The target is the anti-sigma F factor antagonist, a bacterial protein that helps regulate sporulation. The site is a mostly helical surface that mixes hydrophobic, polar and charged residues, and the binder was an antibody Fv.

Target sequence: MKIEFQKKSSALIVKIQGEIDHHCAAIIREKIEKEYQKSDTKNLVFDFEFVTFMDSSGIGMVIGRYKNVLAYGGKTAVVNANEKVSKIFQMAGMQKIIPQYQSVAEALQQMGGVKNAV

Starting Fv: VH: QVQLQQSGAELVKPGASVKISCKASGYDFEFDLMNWVKQRPGKGLEWIGQILPLTGNINYNGKFKGKATLTADKSSSTAYMQFSSLTSEDSAVYFCARLDYDGGGAMDYWGQGTTLTVSS VL: DIQMTQTTSSLSASLGDRVSISCRASQDISNELNWYQQKPDGTVKLLIHYASSLQSGVPSRFSGSGFGTDYSLTITNLEQEDIATYFCQQNFQLPFTFGAGTKLEIK

Computed backbone of the complex, before any changes:
Amino acid sequence: MKIEFQKKSSALIVKIQGEIDHHCAAIIREKIEKEYQKSDTKNLVFDFEFVTFMDSSGIGMVIGRYKNVLAYGGKTAVVNANEKVSKIFQMAGMQKIIPQYQSVAEALQQMGGVKNAV
Amino acid sequence: QVQLQQSGAELVKPGASVKISCKASGYDFEFDLMNWVKQRPGKGLEWIGQILPLTGNINYNGKFKGKATLTADKSSSTAYMQFSSLTSEDSAVYFCARLDYDGGGAMDYWGQGTTLTVSS
Amino acid sequence: DIQMTQTTSSLSASLGDRVSISCRASQDISNELNWYQQKPDGTVKLLIHYASSLQSGVPSRFSGSGFGTDYSLTITNLEQEDIATYFCQQNFQLPFTFGAGTKLEIK
Repeated sequence: MKIEFQKKSSALIVKIQGEIDHHCAAIIREKIEKEYQKSDTKNLVFDFEFVTFMDSSGIGMVIGRYKNVLAYGGKTAVVNANEKVSKIFQMAGMQKIIPQYQSVAEALQQMGGVKNAV
Repeated sequence: QVQLQQSGAELVKPGASVKISCKASGYDFEFDLMNWVKQRPGKGLEWIGQILPLTGNINYNGKFKGKATLTADKSSSTAYMQFSSLTSEDSAVYFCARLDYDGGGAMDYWGQGTTLTVSS
Repeated sequence: DIQMTQTTSSLSASLGDRVSISCRASQDISNELNWYQQKPDGTVKLLIHYASSLQSGVPSRFSGSGFGTDYSLTITNLEQEDIATYFCQQNFQLPFTFGAGTKLEIK
């Protein structure tokens, strides 16, 4: 499991490779929290291009980040999810509040770049 | 204190409709899935479906699709399950149960159950 | 659908005993298994989530273990309040499914 961060516009882009299970989800959560605070960004984009598996722990990690980002007025999106990962988001009922897009560029465009003061 | 308070017992005739309520308190009702579970005497537990109150998005067990209808009222923090065309096989205790994926992904709080009796 | 099997329908034990309740899934569920307690009055409580994670407020004499298709709930130092039916449940995929339950009695 590998995790990489990129700041683009007012969003933190989180690229994850591998499987997101109970162990990895906790590590990913901790690293995102640290990087989000440092980056002074508002929005969060998960890039799941290389995510091959996700269980309920991974769903919980994403939802937890969504709730935290929302508390600062930010938006959360997922990009490049395969069919299996996308179906898991449907299982959790979250697809409308954590939208899925086909690319980082599309996600940033749909988030509008609107800035909300902290 | 998370609490789920269900409506009282129902006695109905075959072919009727019934609506069971589940009033939530002690958490952010909109953000957690509300699940419904059926228990007939001696038959164990069957998952009916779930609704996310924030969006109204629903996942049904295919066995109950067309039989049960799930709704939620965000303003009253109340989830509903409506049955149509009731038969004696619908006689059971029905539970609502909260599921919070951020909190572990299991049904961590349950209502007290609502007994539904369908008799001719 | 994933079938959840609890082969023991009832279990008798004495106060202070250690008991284990088994649950088998019809396929690998990657530890997405939860344990529930239903008291004789019908109330239901979550004990264990993700196979082995103890819920807040649940006594430490309860524990969960297993992986893949085979899981168990263990109760040590059995107490009178542990008289209940215990259900396993998978949340690996929809529809969520339950075992038939194991009724625990104190002899």

Nothing here was measured experimentally: both structures and binding effects are computational predictions. Numbering runs sequentially along each chain, without an antibody numbering scheme. Each round was built on and compared with the best design so far, called the parent.

Round 1 made heavy-chain N59D/Y101F. Asn59, in CDR-H2, hydrogen-bonded to the backbone of target Gln90 and Met91, while Tyr101, in CDR-H3, lay against target Ser56, Ile59, Ile63 and Ala92. Introduced into this binder, the pair was a large setback for predicted binding. No reliable pose emerged. Aspartate lacks asparagine's side-chain hydrogen-bond donor and phenylalanine lacks tyrosine's hydroxyl; either loss could have mattered, and this round could not separate them.

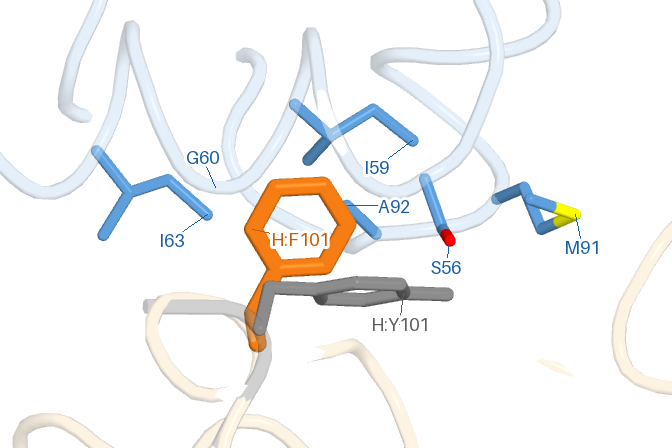
Heavy-chain Y101F, overlaid on the parent's pose, with the old side chain gray, the new one orange and target Ser56, Ile59, Gly60, Ile63, Met91 and Ala92 blue. Only one of the repeated predictions is pictured each time, with dashes for its possible hydrogen bonds; only those that persist from model to model count as bonds in the text.

Round 2 made light-chain E32L in CDR-L1. Glu32 rested on target Ser56 and hydrogen-bonded to its side chain and backbone, while sitting near the like charge of target Asp55. Bottom line on E32L: much poorer predicted binding. The complex could not be modelled with confidence. A hydrophobic side chain probably suited this polar patch badly enough to outweigh any relief of charge repulsion.

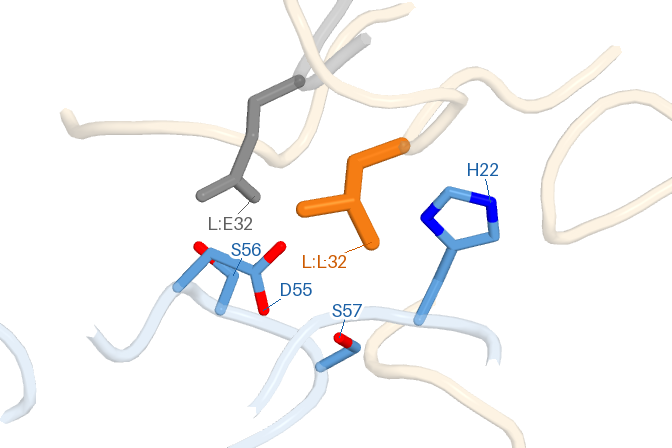
Light-chain E32L with target His22, Asp55, Ser56 and Ser57.

Round 3 made light-chain F96L in CDR-L3, where Phe96 only grazed target Met91. The F96L variant was predicted to bind the target better and became the parent. Leu96 made no consistent target contact, but the pose moved. Heavy-chain Asp28 took over from Asp32 in a salt bridge with target Lys67, and heavy-chain Leu54 reached target Tyr66. Heavy-chain Phe31 and Leu33 lost target Leu70 and Ala92, respectively. The benefit was probably indirect: this position typically lies where the two variable domains meet, so a smaller side chain may have let the loops settle differently.

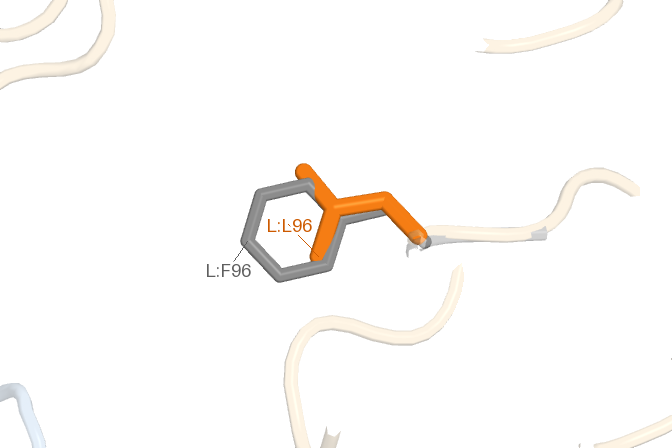
Light-chain F96L, with the old binder overlaid on the new pose and no target residue near enough to draw.

Round 4 made heavy-chain G103S in CDR-H3. Gly103 had marginal contact with target His22 and Arg29. In this binder, G103S was a setback for predicted binding. Ser103 found no stable partner and the pose shifted. Some contacts formed, including heavy-chain Tyr101 with target Ala92, but heavy-chain Thr55, Asn57 and Tyr101 lost interactions with target Lys96, Ala92 and Gly60, respectively. Glycine may have allowed a loop shape that serine disfavored.

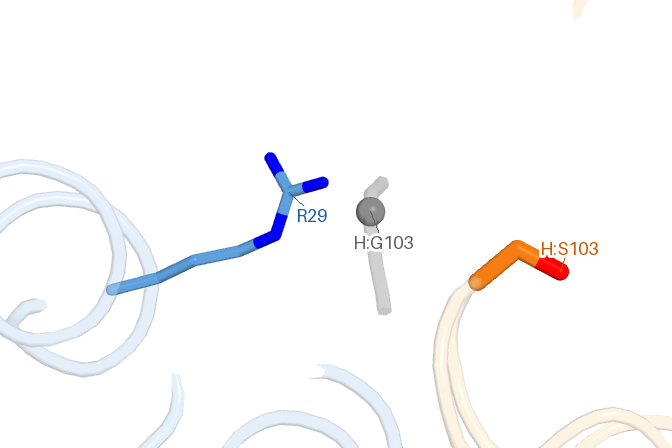
Heavy-chain G103S with target Arg29.

Round 5 made heavy-chain L52I/T55Y in CDR-H2. Leu52 brushed target Ile63, while Thr55 sat against target Gly93 and Ile97 and made a backbone hydrogen bond to target Lys96. Bottom line on L52I/T55Y: poorer modelled binding. In a shifted pose, Ile52 met target Gly93 and Ile97, and Tyr55 met target Lys96 and Ile97. The salt bridge to target Lys67 passed back from heavy-chain Asp28 to Asp32. Reshaping this loop may have displaced a better arrangement, though neither substitution can be blamed alone.

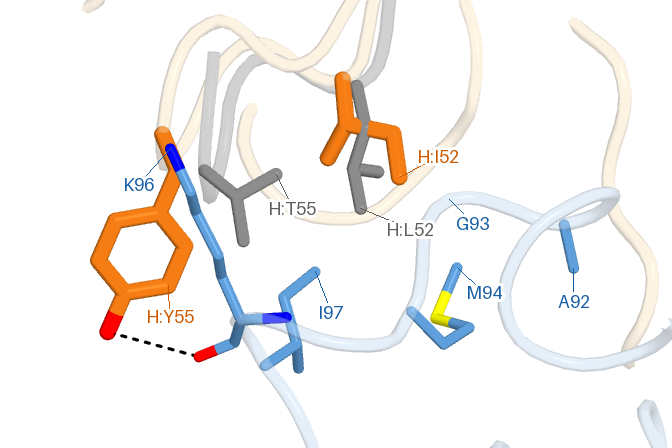
Heavy-chain L52I/T55Y, with the old binder overlaid on the new pose, beside target Ala92, Gly93, Met94, Lys96 and Ile97.

Round 6 combined heavy-chain G104N in CDR-H3 with light-chain N31D in CDR-L1. Gly104 just reached target His22, and Asn31 had no consistent target contact. The double variant was predicted to bind better, so both substitutions were carried forward. Asn104 still only grazed His22, and Asp31 found no lasting partner. The contacts did not explain the gain or show which substitution produced it.

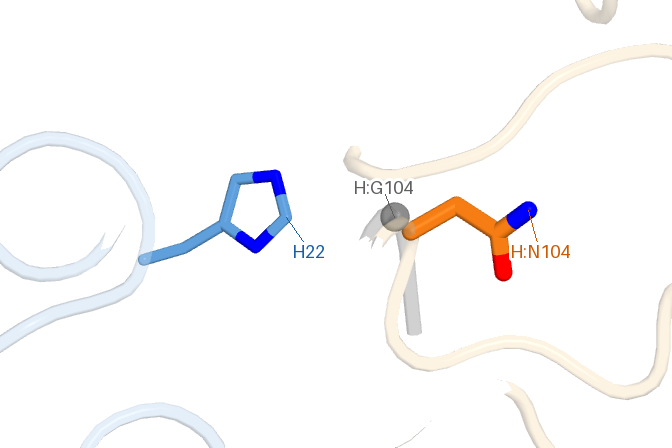
Heavy-chain G104N with target His22.

Round 7 made light-chain Y50P in CDR-L2, where Tyr50 leaned on target His22. Introduced into this parent, Y50P was a neutral change for predicted binding and was not kept. Pro50 hardly reached His22, but light-chain Glu32 and the backbone of light-chain Ser30 gained hydrogen bonds to it. These plausibly compensated for the lost aromatic packing.

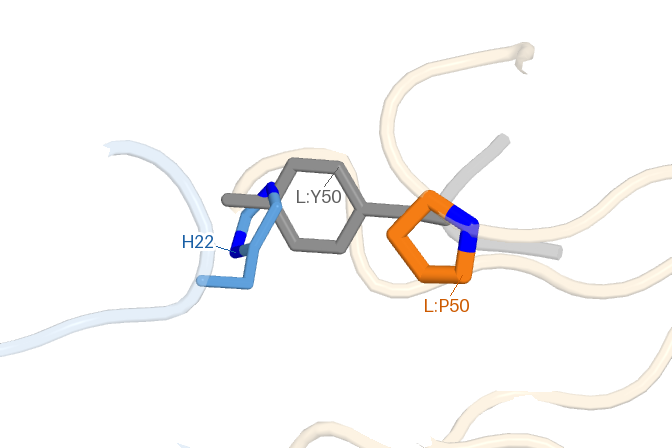
Light-chain Y50P with target His22.

Round 8 made heavy-chain L54N in CDR-H2. Leu54 nestled against target Tyr66 and Ile97. Bottom line on L54N: far poorer predicted binding. Asn54 kept only a glancing contact with Ile97, and the pose moved. Heavy-chain Asp28 lost its salt bridge, while heavy-chain Asn57 and Tyr101 lost target Ala92 and Ile59, respectively. Asparagine is close to leucine in size, so the likely problem was a polar amide facing a hydrophobic patch that helped position the whole Fv.

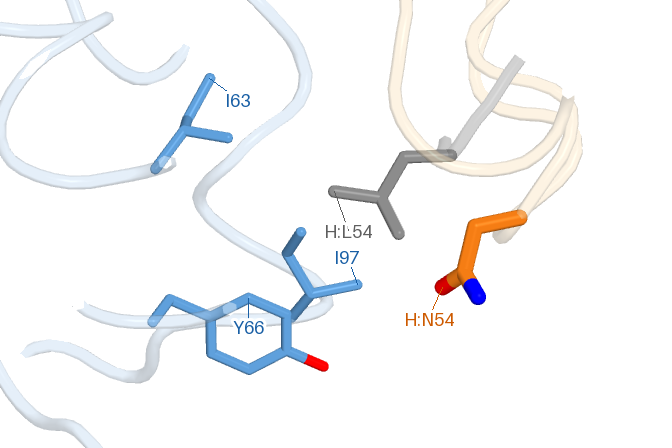
Heavy-chain L54N with target Ile63, Tyr66 and Ile97.

Round 9 made heavy-chain G105Q in CDR-H3, where Gly105 had no stable contact with the target. The G105Q variant was computed to bind better and became the parent. Gln105 lay against target His22 and Ser57 and hydrogen-bonded to target Ser56. Light-chain Glu32 also gained packing and a hydrogen bond with His22. Glutamine apparently had the length to span a gap, and its amide suited the polar residues on the other side.

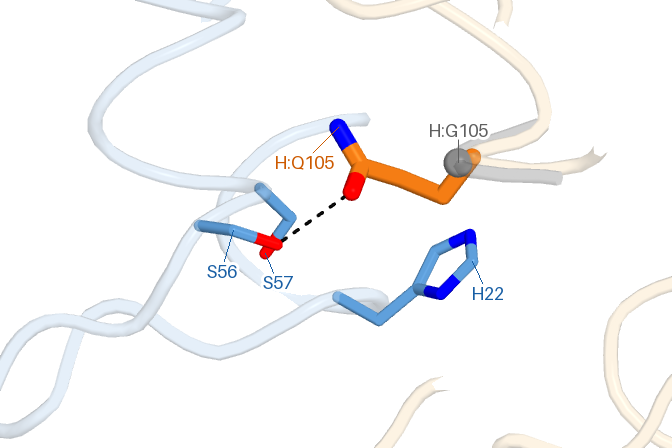
Heavy-chain G105Q with target His22, Ser56 and Ser57.

Round 10 made heavy-chain D102E in CDR-H3. Asp102 formed salt bridges with target Arg29 and Arg65, made a backbone hydrogen bond to Arg29, and fitted against target Arg29, Gly60 and Gly64. Here, D102E was a setback for modelled binding. Glu102 kept the packing and the Arg65 bridge but lost both polar links to Arg29. Since the charge was unchanged, the extra methylene probably spoiled the geometry needed to engage both arginines.

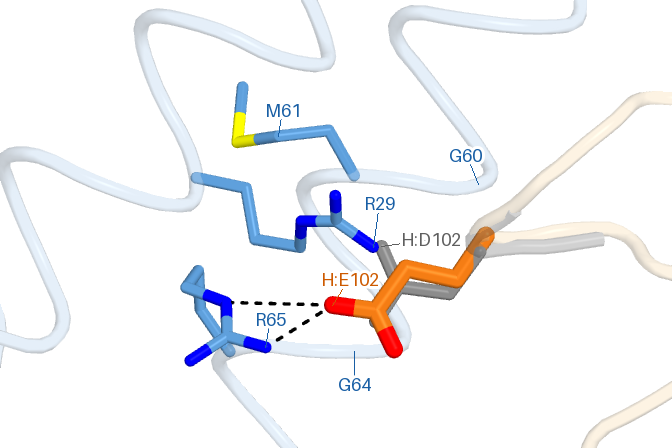
Heavy-chain D102E with target Arg29, Gly60, Met61, Gly64 and Arg65.

Round 11 made heavy-chain F31S in CDR-H1. Phe31 covered target Ile63, Tyr66 and Lys67. Bottom line on F31S: poorer predicted binding. Ser31 only skimmed Ile63 and Lys67. Neighboring contacts rearranged, including a new salt bridge from heavy-chain Glu30 to target Lys67, but these apparently could not replace the broad nonpolar surface of the ring.

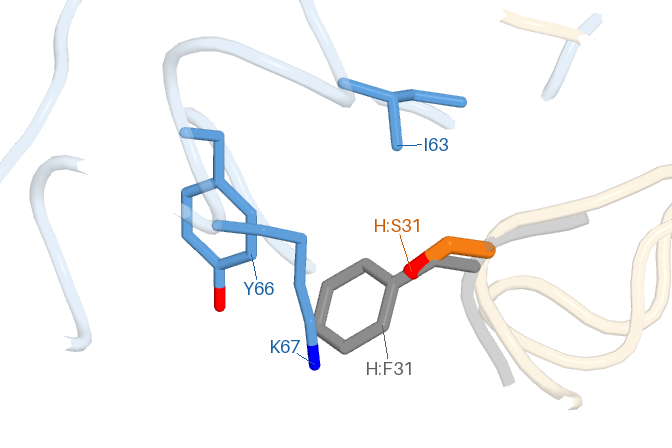
Heavy-chain F31S with target Ile63, Tyr66 and Lys67.

Round 12 made light-chain E32D. In this parent, Glu32 touched and hydrogen-bonded to target His22, still close to target Asp55. The E32D variant was predicted to bind about as well, and Glu32 stayed. The shorter Asp32 made no consistent target contact. Losing the His22 interaction may have been offset by less repulsion from Asp55. Together with round 2, this suggested that polarity mattered more here than any particular contact, although the parents differed.

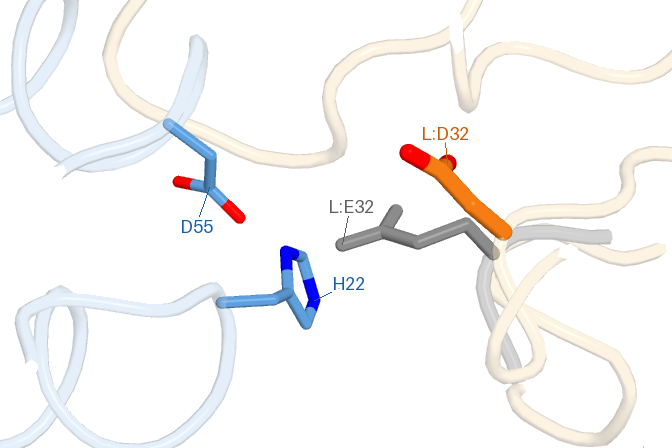
Light-chain E32D with target His22 and Asp55.

Round 13 made light-chain N91G in CDR-L3, where Asn91 had no regular partner on the target. Introduced into this binder, N91G was neutral for predicted binding and was not retained. Gly91 likewise had no partner, while heavy-chain Tyr101 lost its contact with target Ser56. That contact may therefore have contributed little by itself.

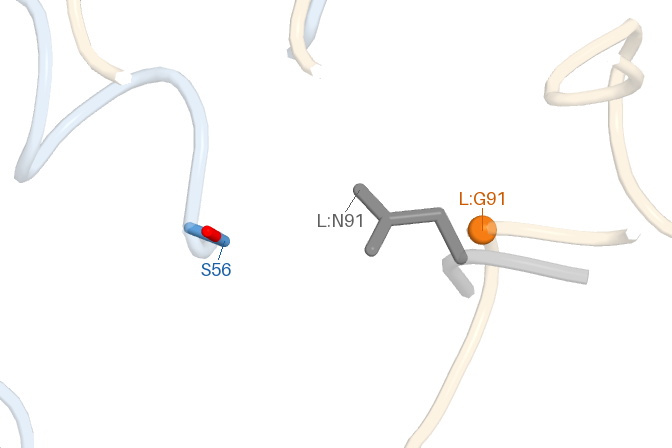
Light-chain N91G with target Ser56.

Round 14 made heavy-chain D28Q in CDR-H1. Asp28 lay against target Lys67 and formed a salt bridge with it. Bottom line on D28Q: predicted binding essentially unaffected, so the parent stood. Gln28 only brushed Lys67. The bridge was probably worth little overall, as is common where water competes for charged groups.

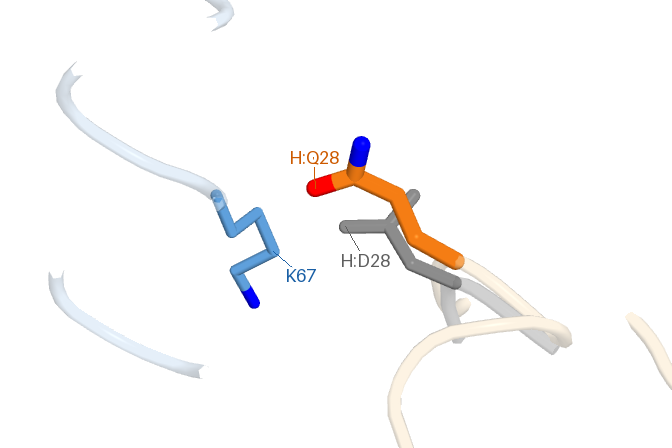
Heavy-chain D28Q with target Lys67.

The best design was the one from round 9, carrying heavy-chain G104N/G105Q and light-chain N31D/F96L. Its predicted binding was far better than that of the starting Fv, and its interface was modelled with confidence.

Final Fv: VH: QVQLQQSGAELVKPGASVKISCKASGYDFEFDLMNWVKQRPGKGLEWIGQILPLTGNINYNGKFKGKATLTADKSSSTAYMQFSSLTSEDSAVYFCARLDYDGNQAMDYWGQGTTLTVSS VL: DIQMTQTTSSLSASLGDRVSISCRASQDISDELNWYQQKPDGTVKLLIHYASSLQSGVPSRFSGSGFGTDYSLTITNLEQEDIATYFCQQNFQLPLTFGAGTKLEIK

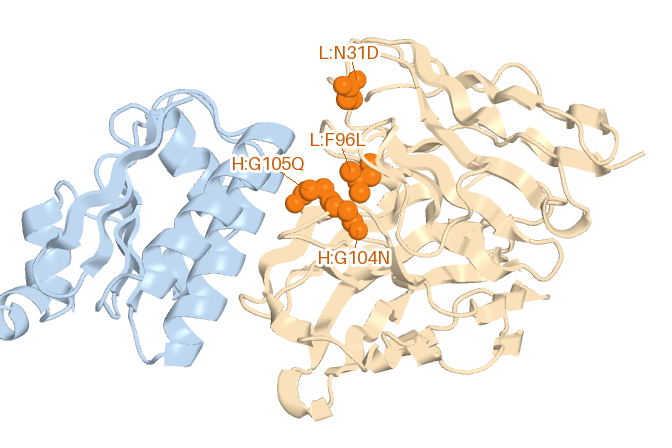
The final complex, with the target pale blue, the binder pale orange and the side chains changed from the start shown as orange spheres.

For this target, the predictions favor an interface carried mainly by the heavy chain. The patch around target Ile63, Tyr66 and Ile97 calls for hydrophobic side chains such as heavy-chain Phe31 and Leu54. Target Arg29 and Arg65 are best served by the short acid of heavy-chain Asp102, and target His22, Ser56 and Ser57 by a long, neutral polar residue such as heavy-chain Gln105. Heavy-chain Tyr101 lies along the helix bearing target Ile59 and Ile63, and heavy-chain Thr55 and Asn57 hold the stretch from target Met91 to Ile97, though none of these three was changed alone. Behind the direct contacts, the models prefer glycine to serine at heavy-chain 103 and leucine to phenylalanine at light-chain 96.

Heavy-chain 28 and light-chain 50 and 91 each tolerated the one substitution tried, and light-chain 32 accepted either acid. The predictions argue against small polar residues facing the hydrophobic patch, a longer acid between the arginines, leucine at light-chain 32, and the heavy-chain pairs N59D/Y101F and L52I/T55Y.